Design review of a minibinder against a Chloroflexota nitroreductase

Target, a nitroreductase from Chloroflexota (possibly one domain of it): MKGNGFITWMLRSPLHGMLSSSTMLVTVTGSTSGRPITTPVNYAQQGNTLWVTSFRKRSWWRNLRGGWPVELQIKGKGVQGWGRAIEDRPEVEAALSNYLQRLPKSAKYFGVTLDENGQPRPEDIAHAAQDRVMVEIVVE

Starting binder: MTDEEEEKVLEEFRKAFEEYERRQKEARKKRGKKGIDLKIAREFLRELRRLIKKNDLSMGMYSFLMSVIEWVEKQMKEEEEREAQ

Predicted complex (target, then binder):
Amino acid sequence: MKGNGFITWMLRSPLHGMLSSSTMLVTVTGSTSGRPITTPVNYAQQGNTLWVTSFRKRSWWRNLRGGWPVELQIKGKGVQGWGRAIEDRPEVEAALSNYLQRLPKSAKYFGVTLDENGQPRPEDIAHAAQDRVMVEIVVE
Amino acid sequence: MTDEEEEKVLEEFRKAFEEYERRQKEARKKRGKKGIDLKIAREFLRELRRLIKKNDLSMGMYSFLMSVIEWVEKQMKEEEEREAQ
């Protein structure tokens, strides 16, 4: 099934509104194939910007290096956005830290300890960031 | 998990959900009333839990499949309450 096909299928199905407030589907254009790739992701929202993490070894984010349109299914709706990959280590560390302050329950998944103020431990962030990129998605 | 592995998991999920819907539609026709068949729902949940166990899922895919499980479990609870009346 193509990525656009999965979001469309999902939107037409009884499942269209069941995703949690921090989970969405993202469809991107594959950098080599030109075909849609869909991936479920968790996201942290900051205004009209959505932050997503990915392992560096995944390919879905690679066409986003210079920015690229993305299709989302979020909060039961199909939405268009502009996605940009962030690979530079200091920027990844900063974005991941902000992400976990907004989604503290995810910290265990990344091996990150939060202090009593909800601030991620810097050494844990550095470790988690080494294998990851961040994807910034601006909606609308 | 690779992009190809994730696409395969999503496709397996889609096929399982479509079969689940087909079975529930048939069961509703035979039952002659609304609601869901609890046995069919339990079998579908077992299939989803197996999919979670056999794959090294990304956080997003795990969250997605757990959301579906919770959605079905809510409907099962509602159906159990109806059947108890």
């Amino acid at each position: 099934m193509k990525g656009n096909g999965f979001i469309t299928w999902m939107l037409r199905s009884p499942l269209h509104g069941m995703l949690s407030s921090s989970t969405m589907l993202v469809t991107v254009t594959g950098s080599t194939s030109g075909r849609p790739i869909t991936t479920p992701v968790n996201y942290a929202q900051q205004g009209n910007t959505l932050w997503v993490t990915s392992f560096r070894k995944r390919s879905w984010w690679r066409n986003l290096r210079g920015g690229w349109p993305v299709e989302l299914q979020i909060k039961g709706k199909g939405v268009q956005g502009w996605g940009r990959a962030i690979e530079d280590r200091p920027e990844v560390e900063a974005a991941l830290s902000n992400y976990l302050q907004r989604l503290p329950k995810s910290a265990k998944y990344f091996g990150v300890t939060l202090d009593e103020n909800g601030q991620p431990r810097p050494e844990d962030i550095a470790h988690a960031a080494q294998d990851r990129v961040m994807v910034e998605i601006v909606v609308e | 998990m690779t992009d190809e592995e994730e696409e395969k998991v999503l496709e397996e999920f889609r096929k399982a959900f479509e079969e689940y819907e087909r079975r529930q539609k048939e069961a509703r026709k035979k039952r002659g009333k609304k609601g869901i068949d609890l046995k069919i729902a339990r079998e579908f949940l077992r299939e989803l839990r197996r999919l979670i166990k056999k794959n090294d899922l990304s956080m997003g895919m795990y969250s997605f499949l757990m959301s579906v499980i919770e959605w079905v479990e809510k409907q099962m609870k509602e159906e159990e309450e109806r059947e108890a009346q």

Every structure and every judgment about binding here comes from computation, not experiment.

Variant 1. G60V, in the binder's third helix, was predicted to be harmless. Glycine had only grazed the target, whereas valine rested against target P40, V41 and N42. Elsewhere some contacts formed and others lapsed, including those between binder E6 and target T39. There seemed to be room for a small branched side chain, but no net reward, and the parent sequence was retained.

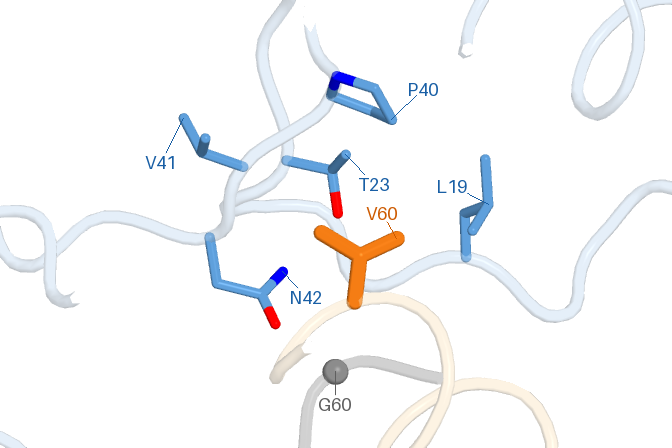
G60V beside target L19, T23, P40, V41 and N42, with the old side chain gray, the new one orange and target residues blue. In every panel, a dashed line is a polar contact in that particular model; a bond that most other predictions lack is treated as absent in the text.

Variant 2. M59L, one position earlier, was predicted to be harmful. Leucine kept methionine's contacts with target N42, Y109 and F110, including the backbone hydrogen bond to Y109, and also reached Y99. Binder E6 lost its packing against target T39 and P40, but the local contacts offered no explanation for the decline. The change was dropped.

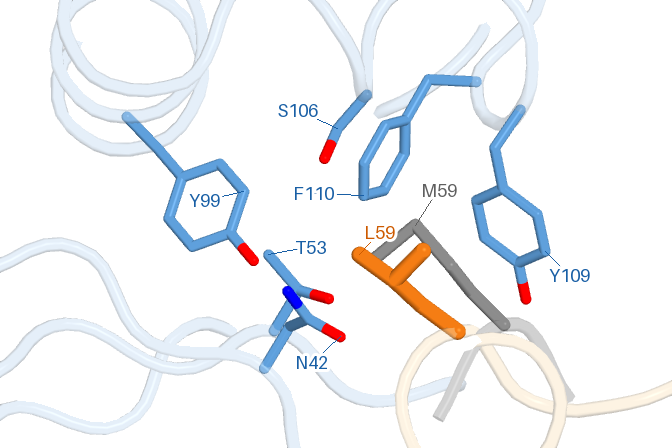
M59L with target N42, T53, Y99, S106, Y109 and F110.

Variant 3. Together, E6R, E11K and R14A in the first helix were predicted to be harmful. Binder K11 reached target M1, and A14 still touched target W9. Arginine at position 6, however, could not keep glutamate's salt bridge to target R58, and binder D3 lost its own bridge to that residue. Placing a positive charge near R58 was a plausible cause, though not separable from the other changes. None was kept.

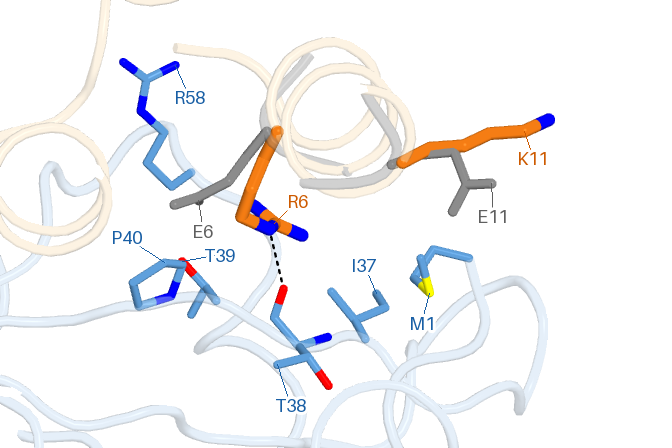
E6R and E11K with target M1, I37, T38, T39, P40 and R58.

Variant 4. V68L, in the third helix, was predicted to be very harmful. Valine had sat against target M18, and with leucine the binder could no longer be placed reliably on the target. The longer side chain may have crowded a closely fitting spot. Valine stayed.

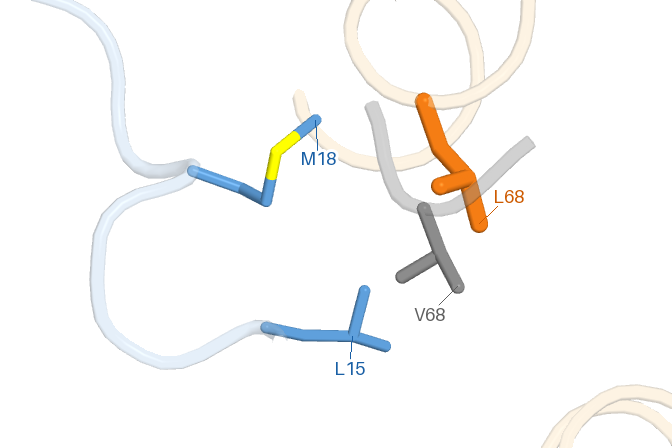
V68L with target L15 and M18.

Variant 5. The first-helix change E18F was predicted to be harmless. Glutamate had lain against target W9 and hydrogen-bonded to it, while phenylalanine made no consistent contact with the target. The hydrogen bond therefore looked dispensable, and no aromatic pairing replaced it. The parent sequence stood.

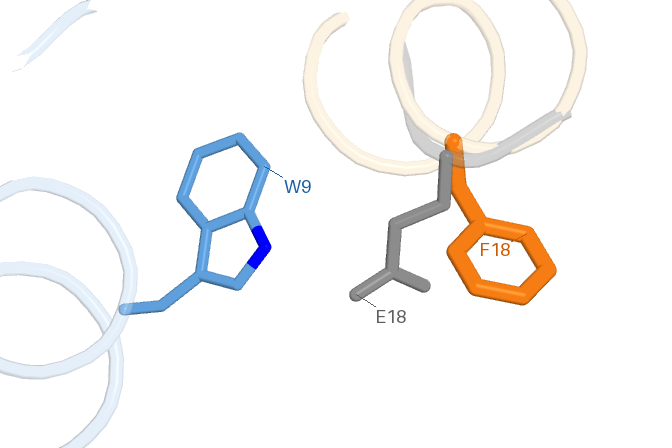
E18F with target W9.

Variant 6. M59P was predicted to be helpful. Proline touched only target Y109, giving up methionine's packing with N42 and F110 and its backbone hydrogen bond. The contacts did not account for the gain. Proline restricts the backbone and often suits the beginning of a helix, so it may have steadied the third helix. This variant became the parent sequence.

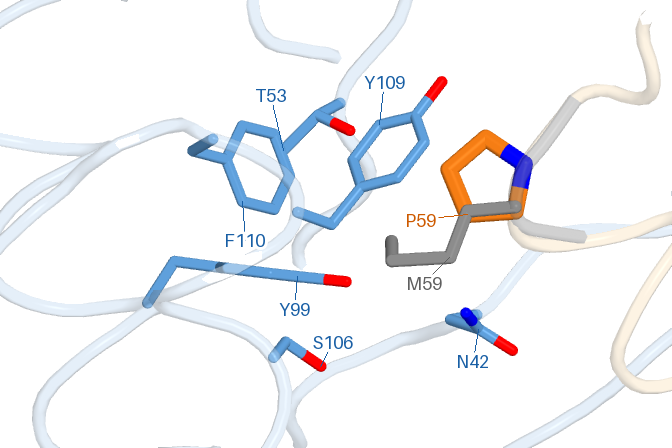
M59P with target N42, T53, Y99, S106, Y109 and F110.

Variant 7. For S67D, in the third helix, the prediction was a harmless change. Aspartate preserved serine's contacts with target M18 and L19 and added hydrogen bonds to the side chain and backbone of target S20. A carboxylate suits such donors, but the cost of shedding water may have offset the new bonds. The change was not adopted here.

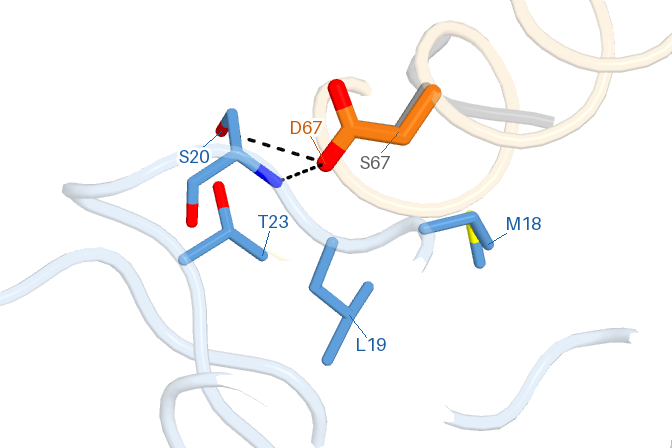
S67D with target M18, L19, S20 and T23.

Variant 8. The combination of E6H, F13Y and P59F was predicted to be very harmful. Binder F59 spread across target N42, Y99, S106, Y109 and F110. In the first helix, though, H6 lacked glutamate's salt bridge to target R58 and hydrogen bond to T39, and Y13 kept target F6 but lost W9 and L15. No single change could be blamed, but broader contact around Y109 did not rescue the set, which was discarded.

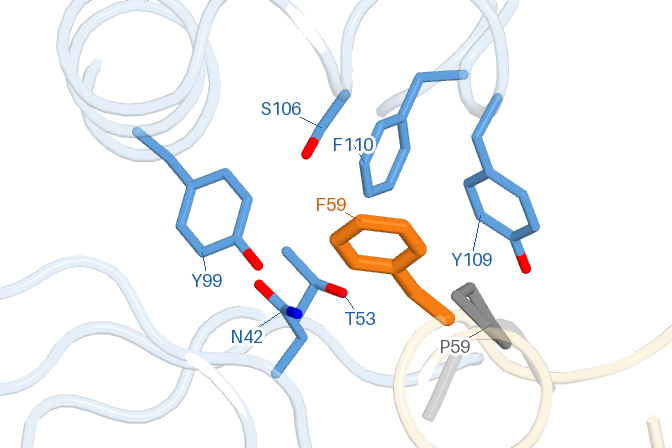
P59F with target N42, T53, Y99, S106, Y109 and F110.

Variant 9. W71F, further along the third helix, was predicted to be harmless. The smaller ring lost target P14 but still covered L15 and M18, and binder V68 now reached L15 too. Either aromatic residue appeared adequate for this hydrophobic loop. Tryptophan remained in the parent sequence.

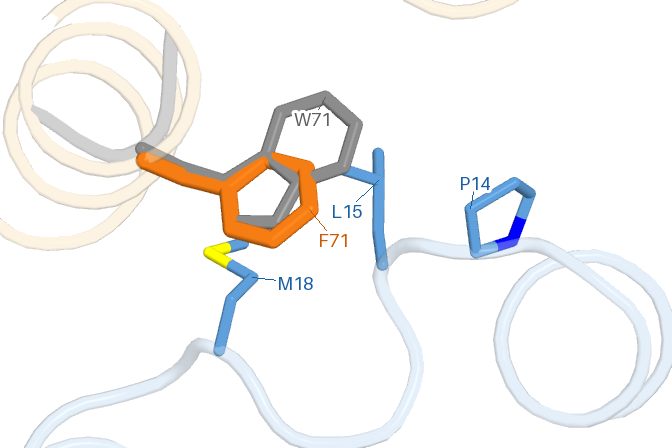
W71F with target P14, L15 and M18.

Variant 10. V68A was predicted to be helpful. Alanine touched target M18 just as valine had, while binder E6 shifted its packing from target T39 and P40 to R58. Given the result with leucine, less bulk probably let the helix settle more comfortably against M18, and alanine also favors helices more than valine does. A68 was carried forward.

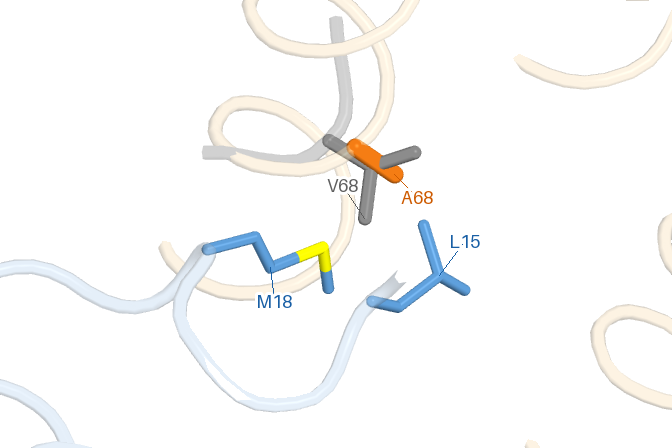
V68A with target L15 and M18.

Variant 11. Made together, R28E, S67D and E73K were predicted to be helpful. Binder D67 again hydrogen-bonded to target S20. Positions 28 and 73, in the first and third helices, had no lasting target contact before or after, so any effect there was probably indirect, through the binder's own charge pattern. Since S67D alone had made little difference in an earlier parent sequence, the gain could not be assigned to one change. All three were carried forward.

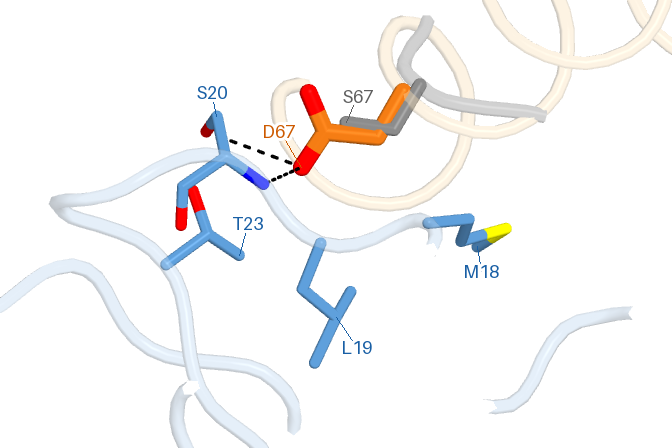
S67D with target M18, L19, S20 and T23.

Variant 12. E21L, in the first helix, was predicted to be harmless. Both side chains leaned on target P14. The nonpolar stem of glutamate apparently served this contact as well as leucine did, and the parent sequence was left alone.

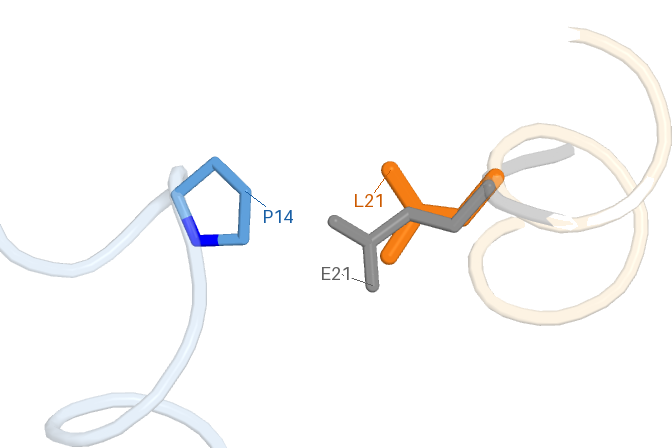
E21L with target P14.

Variant 13. A68Y was predicted to be very harmful. Tyrosine reached target L15 as well as M18, but near the binder's N-terminus, M1 lost its backbone hydrogen bond to target R58 and D3 lost its bond to the backbone of target W60. The ring may have wedged the binder out of position, consistent with leucine faring badly and alanine well here. Alanine was kept.

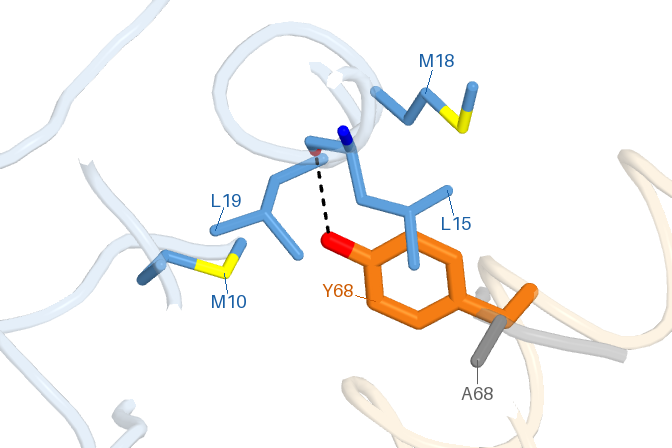
A68Y with target M10, L15, M18 and L19.

Variant 14. L10Y, F17N and G60Y were jointly predicted to be very harmful. No dependable binding arrangement emerged. In the parent sequence, binder L10 had met target F6, T38 and P40, binder F17 had covered target W9, P14 and L15, and binder G60 had skimmed the surface around target P40. Crowding by either tyrosine or loss of the F17 ring could have been responsible. The variant was set aside.

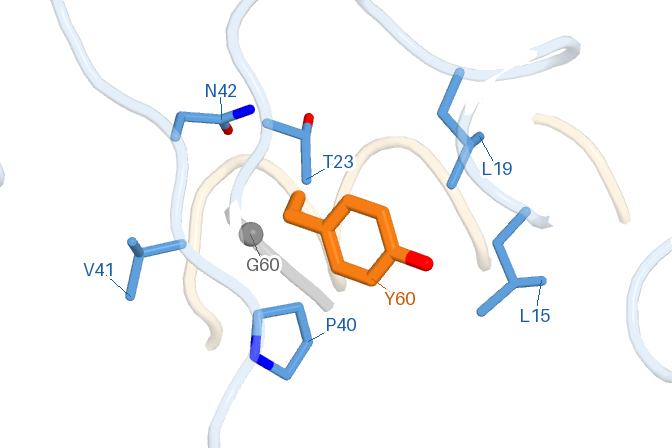
G60Y with target L15, L19, T23, P40, V41 and N42.

Variant 15. On its own, F64T was predicted to be very harmful. This third-helix phenylalanine had filled a hydrophobic pocket formed by target F6, M10, M18, L19, L25 and P40. Threonine only brushed L19, T23 and P40, and several first-helix contacts also disappeared. A short, partly polar side chain presumably left the pocket empty, removing a central anchor. F64 was retained.

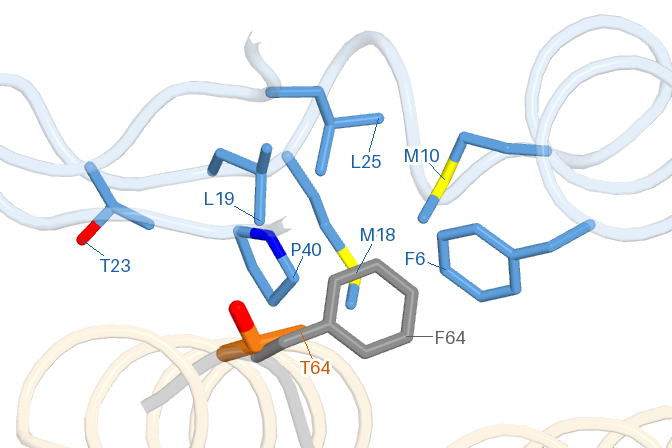
F64T with target F6, M10, M18, L19, T23, L25 and P40.

Variant 16. L10D, in the first helix, was predicted to be very harmful. The binder shifted, and aspartate left leucine's contacts with target T38 and P40 to hydrogen-bond with the backbone of target G5, F6 and I7. Hydrogen bonds from binder M1, D3 and E6 to target R58, W60 and T39, respectively, were lost. The charge probably could not be buried in leucine's largely nonpolar site, and the new bonds did not compensate. Leucine stayed.

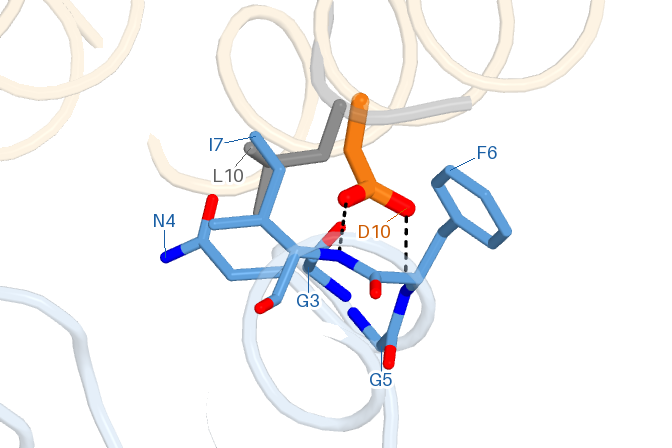
L10D with target G3, N4, G5, F6 and I7, the old binder laid onto the new pose.

Variant 17. P59M, a return to the starting residue, was predicted to be harmless. Proline by now made only a glancing contact with target N42, whereas methionine lay against Y109 and F110. Proline's earlier advantage thus seemed to depend on the surrounding sequence, and extra contact here again brought no gain. P59 remained.

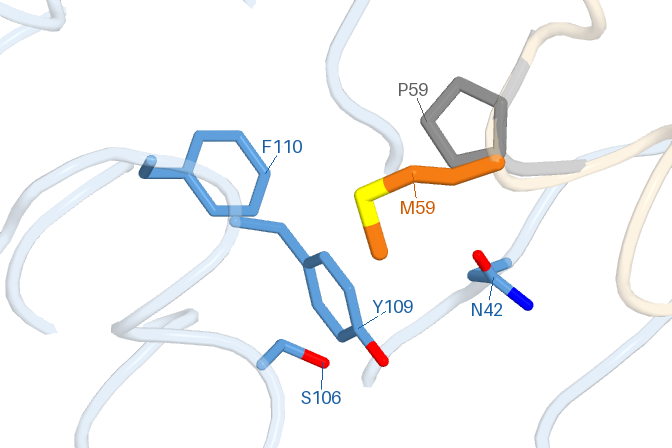
P59M with target N42, S106, Y109 and F110.

Variant 18. As a group, L10S, F13Y and W71E were predicted to be very harmful. Binder S10 kept target F6 but lost T38 and P40, binder Y13 traded target W9 and L15 for S13, and binder E71 lost target M18. Each change made a hydrophobic contact residue more polar, which likely weakened the interface, though their shares could not be separated. The parent sequence was kept.

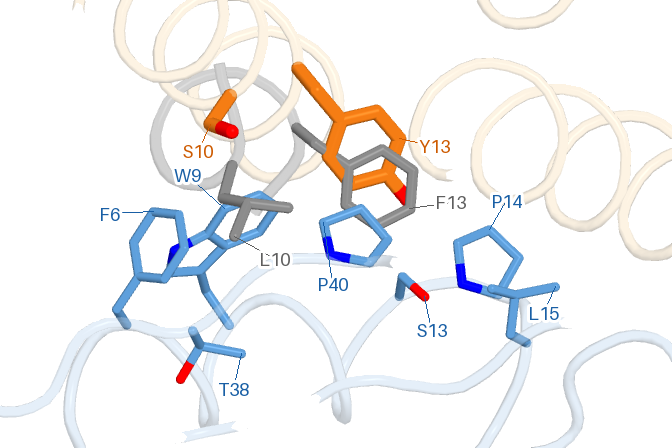
F13Y and L10S with target F6, W9, S13, P14, L15, T38 and P40.

The best design overall was variant 11, which carried R28E, M59P, S67D, V68A and E73K. It was predicted to be far better than the start, with a confidently modelled interface.

Final binder: MTDEEEEKVLEEFRKAFEEYERRQKEAEKKRGKKGIDLKIAREFLRELRRLIKKNDLSPGMYSFLMDAIEWVKKQMKEEEEREAQ

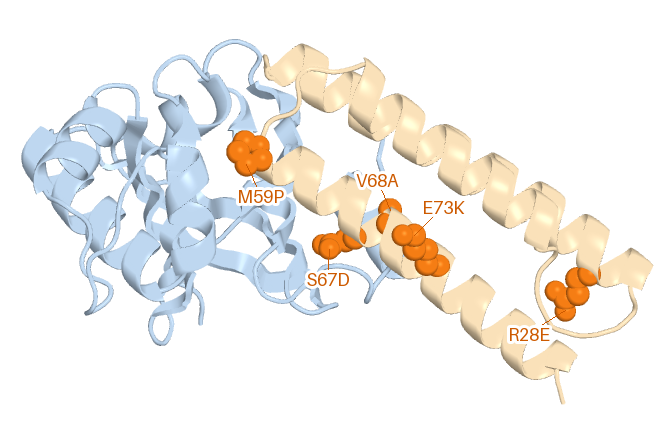
The final complex, with the target pale blue, the binder pale orange and side chains that differ from the start as orange spheres.

The predictions favored a hydrophobic center, with the clearest evidence for binder F64 in the pocket between target F6, M10, M18, L19, L25 and P40, and binder L10 against target F6, T38 and P40. A small polar residue at 64 or a charge at 10 was very costly. Position 68 needed to be small next to target M18: alanine did best, and leucine and tyrosine fared far worse. Aromatic residues at binder positions 13, 17 and 71 covered the target patch of W9, P14, L15 and M18. Phenylalanine could stand in at 71, while polar replacements at these positions were tried only in combinations, all unfavorable.

At the edge, the favored designs kept acidic binder D3 and E6 paired with target R58, although neither was tested alone. Binder D67 suited target S20 but was helpful only as part of a set with E28 and K73. Binder positions 18 and 21 tolerated hydrophobic changes without benefit, as did position 60 with valine, and position 59 accepted proline or methionine in the final background. Overall, the predictions favored a filled pocket and a close fit, and argued against adding bulk or trading hydrophobic packing for hydrogen bonds merely to make more contacts.